Target, a DUF2147 domain-containing protein from Alphaproteobacteria: MKISLLRSSVAIAGLLAFTVTASAASPFGTWKRPDGSTAKVSDCGGKMCGVVTSGKKSGFKMFKGIPKTGANTWAGDMWHPKMGSWMTFNGTVKLSGNQLSVKGCAIGKSMCDSETWTR

Starting design, a 93-residue minibinder: MKLKFEFPRDAKSNAELRREIKRQIHEAYEQIVRAAPALRDEAEEKKEQAIEFVDWVFAKRGPGPNFTGAERAHAIARDALMALVRKVDRLNQ

Here is the predicted structure of the unmutated complex.
């Protein structure tokens, strides 16, 4: 009779649901920047918005609705918290797994830099 | 008001370029605040942002001097400060 621990074996299915559903296909959510601050990336009218959510520059809008330009790529104007809202960069954001590549160029495309956000 | 904000064409290294451009930014800040003390907080913010931009431009350069790009960075910093100069002029009409 008892040895029917058959129901205990069902636990395996529940554990797999956490890691797969959250991450691979979406850039949206909270990301950690290299300087230790965080940023929230969100869908704003079918485009990508990004705002710093911690630290001295919390509330600073780094992207204000950049369009998707490829399967995992968005491009448009962006700003850096340390340089203020008038220093517009030509930006590219690329999603790769749990990394978000954030690249900005100024002075045409002669001066570029990038940082990797993680989650 | 008038700012003395000329590109330092006689510089002999990127370190000298970086240093002189930053000195000009600090001097412009002081002149703006002297002429319009009410603008102190905004002027300080603009100064810090311009300094950060100049430091970013020079962070990956060798000994130099390299004038390409540096002249444009200088002009960008000047234009940001000139926006404040126009505000000073409006306040003093």
């Amino acid at each position: 009779m008892k040895i029917s621990l058959l129901r205990s074996s069902v636990a395996i299915a529940g554990l797999l649901a956490f890691t797969v559903t959250a991450s691979a296909a979406s850039p949206f959510g909270t990301w950690k920047r290299p300087d230790g601050s965080t940023a929230k990336v969100s869908d704003c009218g079918g485009k990508m918005c990004g705002v710093v959510t911690s630290g001295k520059k919390s509330g600073f809008k780094m992207f204000k609705g950049i369009p998707k330009t490829g399967a995992n790529t968005w491009a448009g104007d962006m700003w850096h918290p340390k340089m203020g809202s008038w220093m517009t960069f030509n930006g590219t954001v690329k999603l790769s797994g749990n990394q978000l590549s954030v690249k900005g160029c100024a002075i045409g495309k002669s001066m570029c830099d990038s940082e990797t956000w993680t989650r | 008001m008038k700012l003395k904000f000329e590109f330092p064409r006689d510089a002999k290294s990127n370190a000298e370029l970086r240093r002189e451009i930053k000195r000009q930014i600090h001097e412009a800040y002081e002149q703006i605040v002297r002429a319009a003390p009410a603008l102190r907080d905004e002027a300080e913010e603009k100064k810090e942002q311009a300094i950060e931009f100049v430091d970013w431009v020079f962070a990956k350069r060798g000994p130099g001097p390299n004038f390409t790009g540096a002249e444009r960075a200088h002009a960008i910093a000047r234009d940001a400060l000139m926006a404040l100069v126009r505000k000073v002029d409006r306040l003093n009409q």

The site on the target was largely nonpolar. Strands supplied F89, A106, M111, C112 and D113, while loops supplied H80, K82, M83, G84, W86, M87, I107 and G108. The starting binder met this surface with K46, Q49, E52, F53 and W56 from helix 2 and with R72, I76 and A80 from helix 3. All structures and outcomes described here came from computation, not experiment.

## Variant 1: E52Y

E52Y, in binder helix 2, ranked higher than the start and became the running best. Tyrosine lay against target K82 and M83, as glutamate had, and binder F53 gained contact with target W86. An aromatic ring probably covered the methionine and the lysine's hydrocarbon stem better than a carboxylate could.

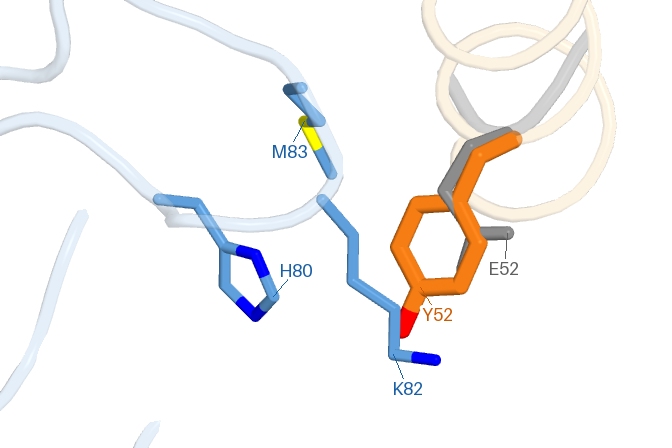
E52Y beside target H80, K82 and M83, with the old side chain in gray, the new one in orange and target residues in blue. Here and below, any dashes link polar atoms that lie close in one sampled model; the text follows the consensus of the predictions, so the two can differ.

## Variant 2: V57K

V57K, also in helix 2, ranked far lower than the running best and was dropped. Valine had only grazed target M111. The variant could not be placed reliably on the target, so its contacts offered no explanation, although a charge may have been costly beside this nonpolar patch.

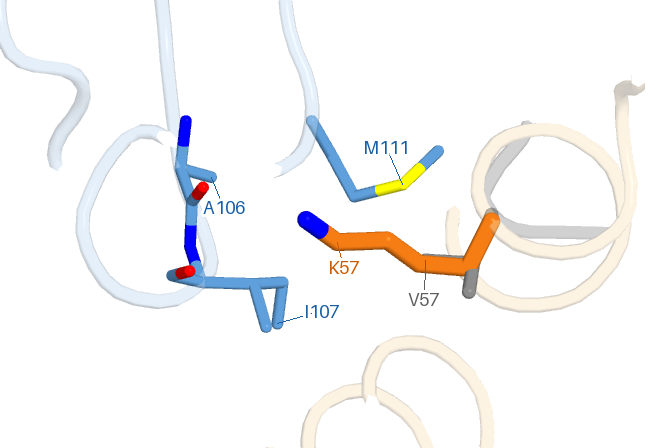
V57K overlaid on the earlier design's pose, with target A106, I107 and M111.

## Variant 3: V57R

V57R was predicted to impair binding greatly, and valine stayed. Arginine made fuller contact with target M111, and binder I76 reached target M87, but binder K46, F53 and W56 lost target W86, M83 and A106, respectively. Together with the lysine result, this suggested that a long, positively charged side chain fitted poorly here and disturbed the surrounding packing.

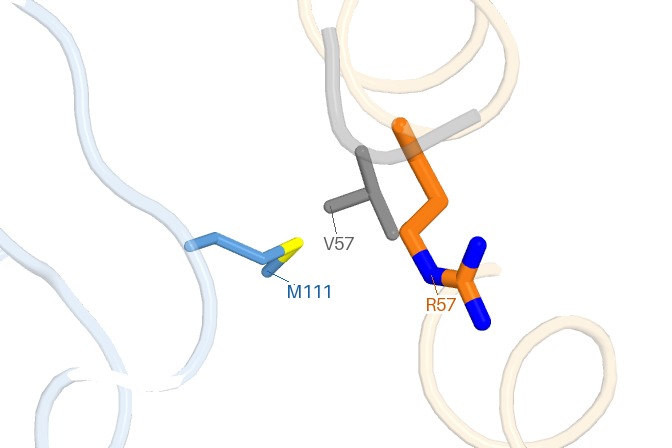
V57R with target M111.

## Variant 4: Y52F

Y52F ranked worse, so tyrosine was retained. Phenylalanine kept target K82 and M83 and added H80. Elsewhere the binder gained contacts with target M111 and M87, but its K46 and F53 left target W86, and its Q49 left target G84. The tyrosine hydroxyl may have suited the polar residues nearby, though no specific hydrogen bond accounted for the difference.

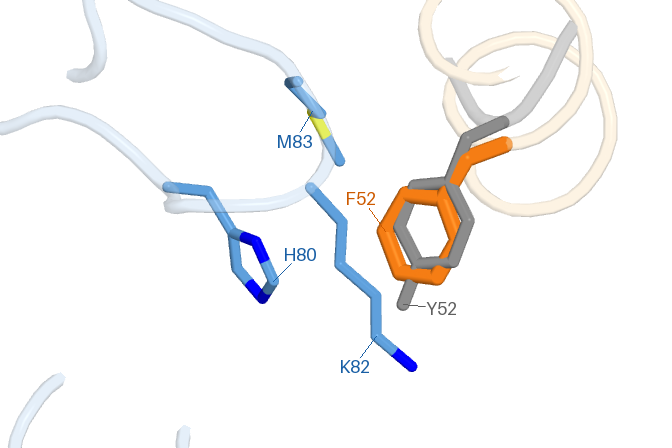
Y52F with target H80, K82 and M83.

## Variant 5: G69M and I76L

G69M and I76L, made together in helix 3, were computed to be favorable, and both entered the running best. Binder M69 only brushed target I107, as glycine had. Binder I76 had rested on target W86, whereas L76 lightly touched target W86, M87 and I107. These contacts did little to explain the gain. Both new residues generally favor helices more than those they replaced, which may have helped, but neither could be credited alone.

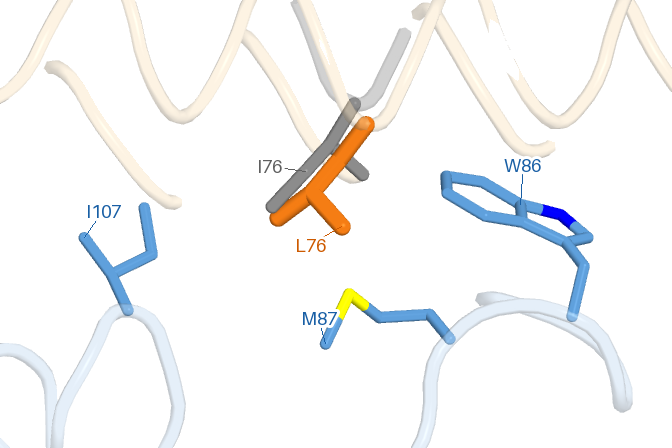
I76L with target W86, M87 and I107.

## Variant 6: W56M

The predicted effect of W56M, in helix 2, was strongly negative, and the substitution was discarded. Tryptophan had spanned target M83, F89, A106, M111 and D113, while methionine reached only F89 and M111. Binder Q49 traded its hydrogen bond to target W86 for one to the backbone of target M83, and binder Y52 formed one to target D113. These bonds apparently could not replace the broad surface of the indole ring.

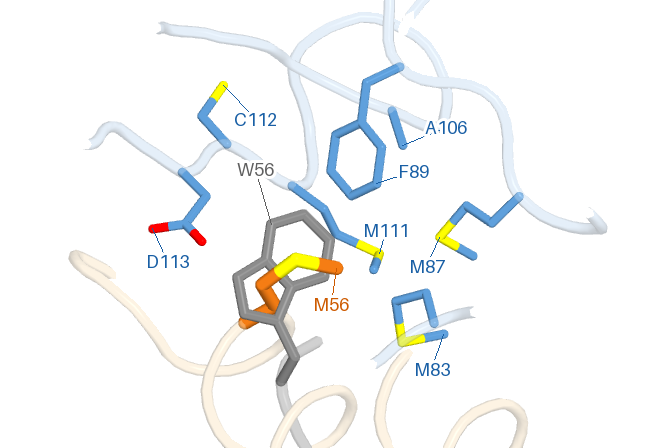
W56M with target M83, M87, F89, A106, M111, C112 and D113.

## Variant 7: Y52W

Y52W ranked lower, leaving the running best unchanged. Tryptophan met target H80, K82 and M83, just as tyrosine did by this stage. Binder W56 gained contact with target C112, and binder R61 hydrogen-bonded to that residue's backbone, while binder Q49 lost target G84. The contacts gave no clear cause, but the larger ring found no new partner of its own.

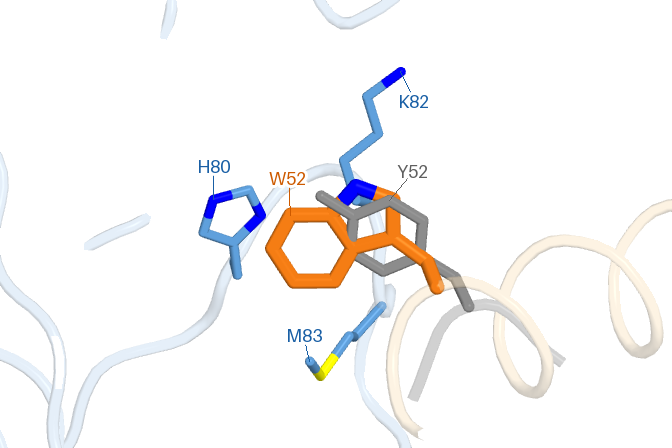
Y52W with target H80, K82 and M83.

## Variant 8: A80P

A80P, in binder helix 3, was predicted to improve binding and was carried forward. Alanine and proline both sat against target W86, and no other contact changed. Proline usually strains a helix because it lacks a backbone amide hydrogen. Here its compact ring may have fitted the target's indole more closely, or adjusted the local shape of the helix.

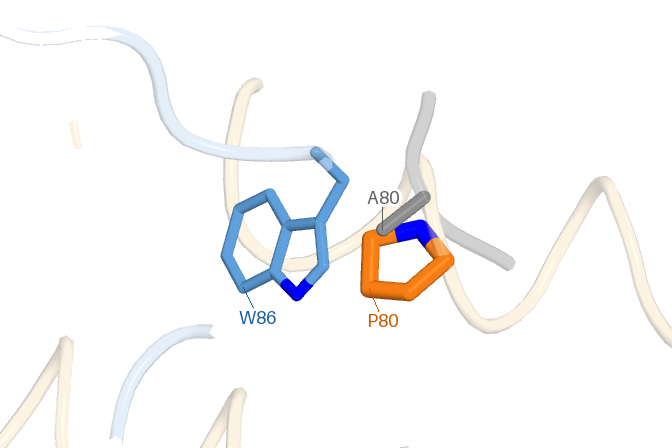
A80P with target W86.

## Variant 9: F53L

F53L, in helix 2, ranked about level with the running best and was not adopted. Phenylalanine had contacted target M83, W86 and M87, of which leucine kept only M87. Other binder residues lost contacts with target W86 and A106, but binder W56, M69 and L76 picked up target M87, S110 and I107, respectively. This repacking plausibly compensated for the smaller side chain.

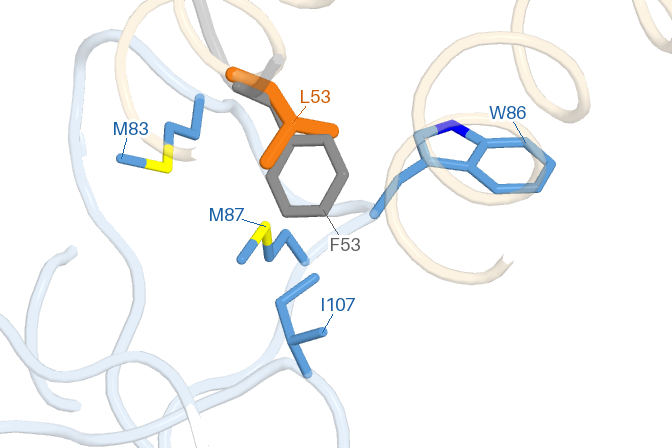
F53L with target M83, W86, M87 and I107.

## Variant 10: A50L

With A50L, in helix 2, the design ranked better and became the running best. Alanine had scarcely reached target W86, whereas leucine settled against it, although binder Q49 gave up its own packing there. The longer nonpolar side chain probably buried more of the target's ring.

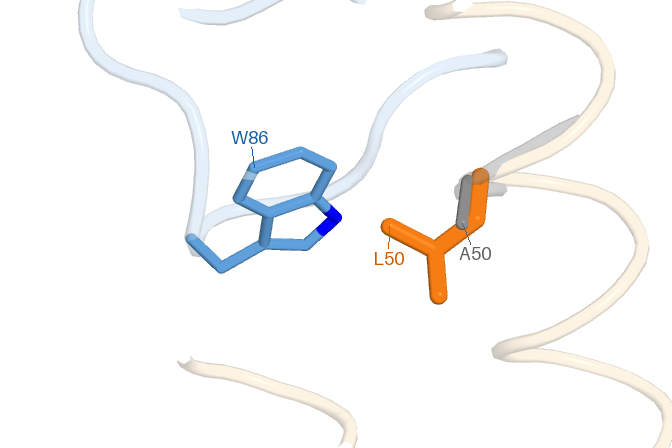
A50L with target W86.

## Variant 11: D79K

D79K, in helix 3, was computed to be roughly neutral, and aspartate remained. Neither side chain held a lasting contact with the target, which likely explained why even a charge reversal mattered so little.

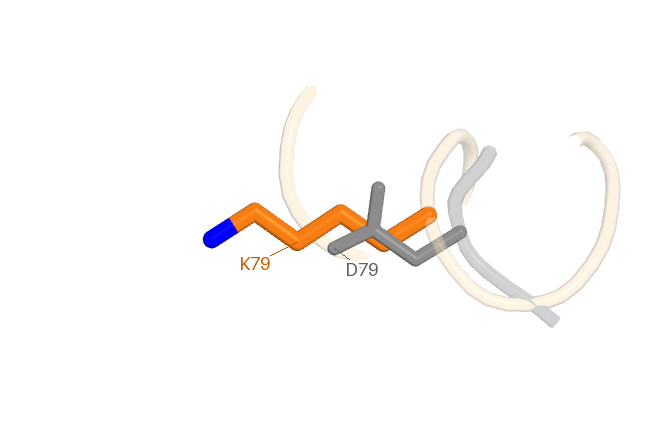
D79K, with no target residue near enough to be drawn.

## Variant 12: W56L

W56L ranked far worse and was set aside. Leucine retained target F89, M111 and D113 but missed M83 and A106. Nearby, binder F53 and V57 gained contact with target M111, while binder V57, R61 and L76 lost target I107, M111 and M87, respectively. Like methionine, leucine seemed too small to cover what tryptophan had, despite being nonpolar.

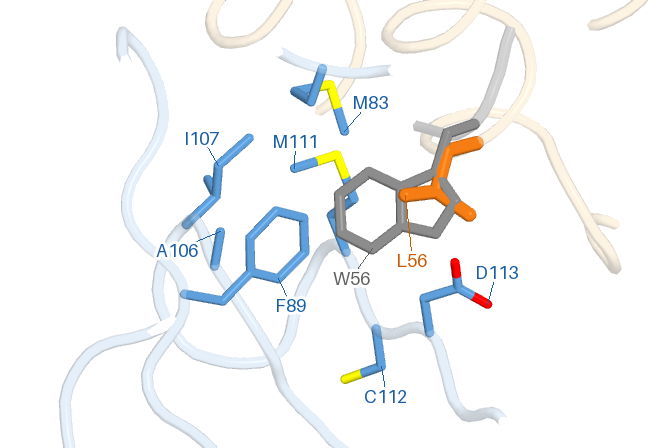
W56L with target M83, F89, A106, I107, M111, C112 and D113.

## Variant 13: P80A

P80A, which restored the starting residue, had a negative predicted effect, so proline was kept. Alanine still touched target W86, and binder K46 regained contact with that ring. The contacts did not explain the drop, but the preference for proline held even with binder L50 now sharing the same target residue.

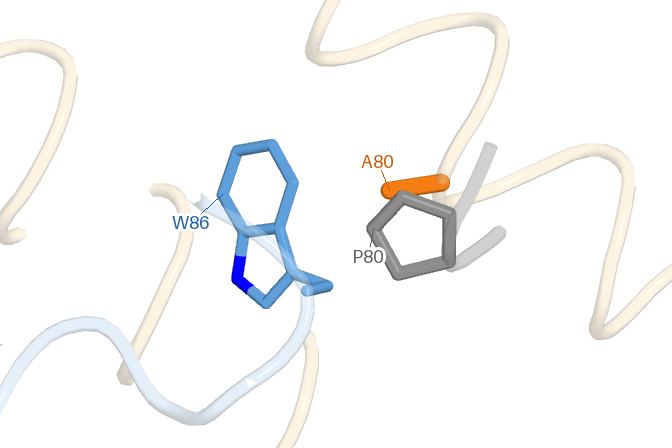
P80A with target W86.

## Variant 14: W56M

W56M, this time in a binder carrying L50 and P80, was computed to be unfavorable, and tryptophan stayed. Methionine held target M83, M111 and D113 but lost F89 and A106. The penalty was milder than in variant 6 and the partners differed, yet in both settings the flexible chain covered only part of the indole's footprint, the likely reason for both results.

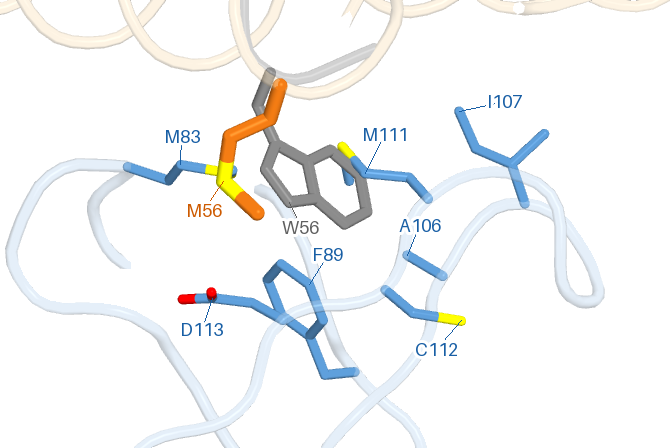
W56M with target M83, F89, A106, I107, M111, C112 and D113.

## Variant 15: Q49N

Q49N, in helix 2, ranked about the same, and the running best kept glutamine. The shorter amide preserved contact with target M83 but lost the hydrogen bond to target W86. That bond therefore seemed to contribute little, unless small packing shifts around target I107 and M111 masked its loss.

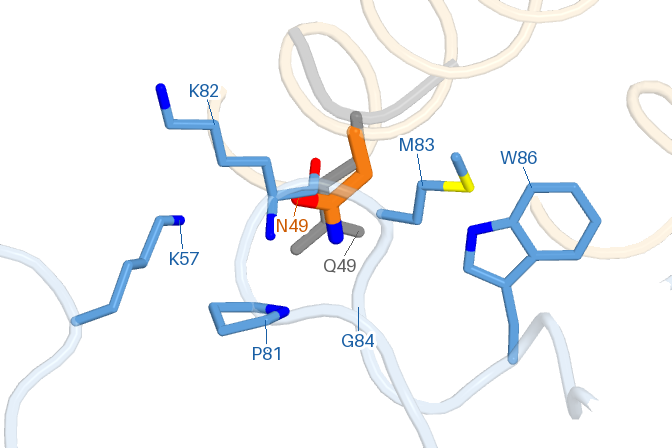
Q49N with target K57, P81, K82, M83, G84 and W86.

## Variant 16: R72L

R72L, in helix 3, was predicted to impair binding severely and was rejected. Arginine had leaned on target I107, whereas leucine found no consistent partner. Binder Q49, V57 and L76 also lost contacts, and gains elsewhere, including a salt bridge from binder K60 to target D113, did not compensate. Arginine's long hydrocarbon stem may have provided a reach that leucine lacked.

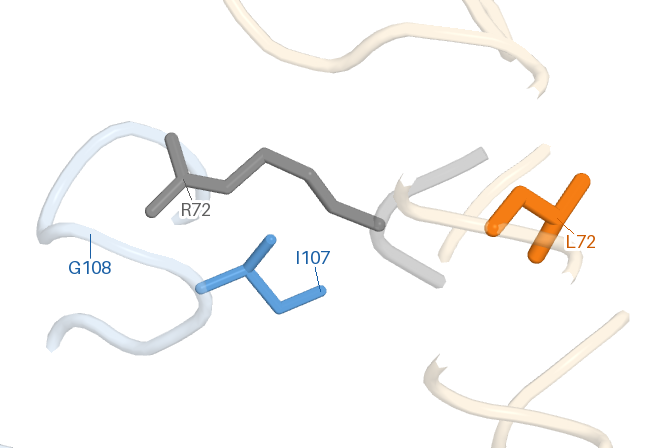
R72L with target I107 and G108.

## Variant 17: M69I and D79K

The combined predicted effect of M69I and D79K, both in helix 3, was about neutral, and neither was kept. Isoleucine rested against target I107 and M111, which methionine had only skimmed, while binder position 79 stayed out of steady contact. Binder L76 gained target I107, but binder V57 lost it and binder R61 lost target M111, so the changes may have canceled out.

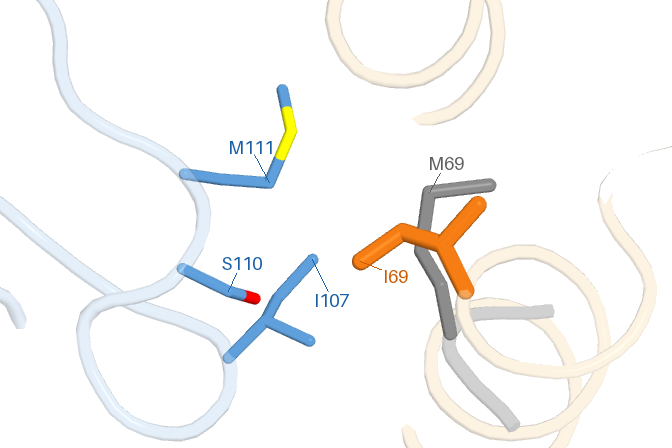
M69I with target I107, S110 and M111.

## The overall best design

Variant 10 was the overall best. It carried A50L, E52Y, G69M, I76L and A80P, ranked far higher than the start, and had a confidently predicted interface.

Its sequence: MKLKFEFPRDAKSNAELRREIKRQIHEAYEQIVRAAPALRDEAEEKKEQLIYFVDWVFAKRGPGPNFTMAERAHALARDPLMALVRKVDRLNQ

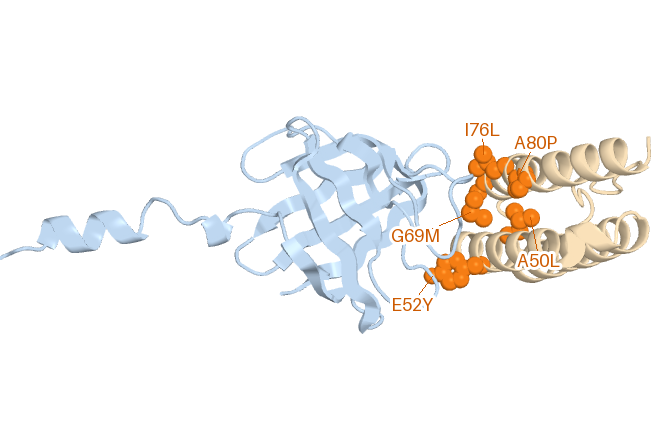
The whole final complex, with the target in pale blue, the binder in pale orange and side chains that differ from the start as orange spheres.

## What this target wanted from a binder

The predictions favored broad nonpolar coverage, led by helix 2. Binder position 56 needed the large ring of tryptophan to span target M83, F89, A106, M111 and D113. At binder position 52, facing target H80, K82 and M83, tyrosine outranked glutamate, phenylalanine and tryptophan. Target W86 was best met by leucine at binder position 50 and proline at 80, each preferred to alanine, while target I107 was served by the long side chain of binder R72. Binder M69 and L76 were supported only as a pair.

Binder positions 49, 53 and 79 tolerated the substitutions tried. The predictions argued against shrinking binder W56 to methionine or leucine, replacing binder R72 with leucine, and putting lysine or arginine in place of the small, nonpolar binder V57.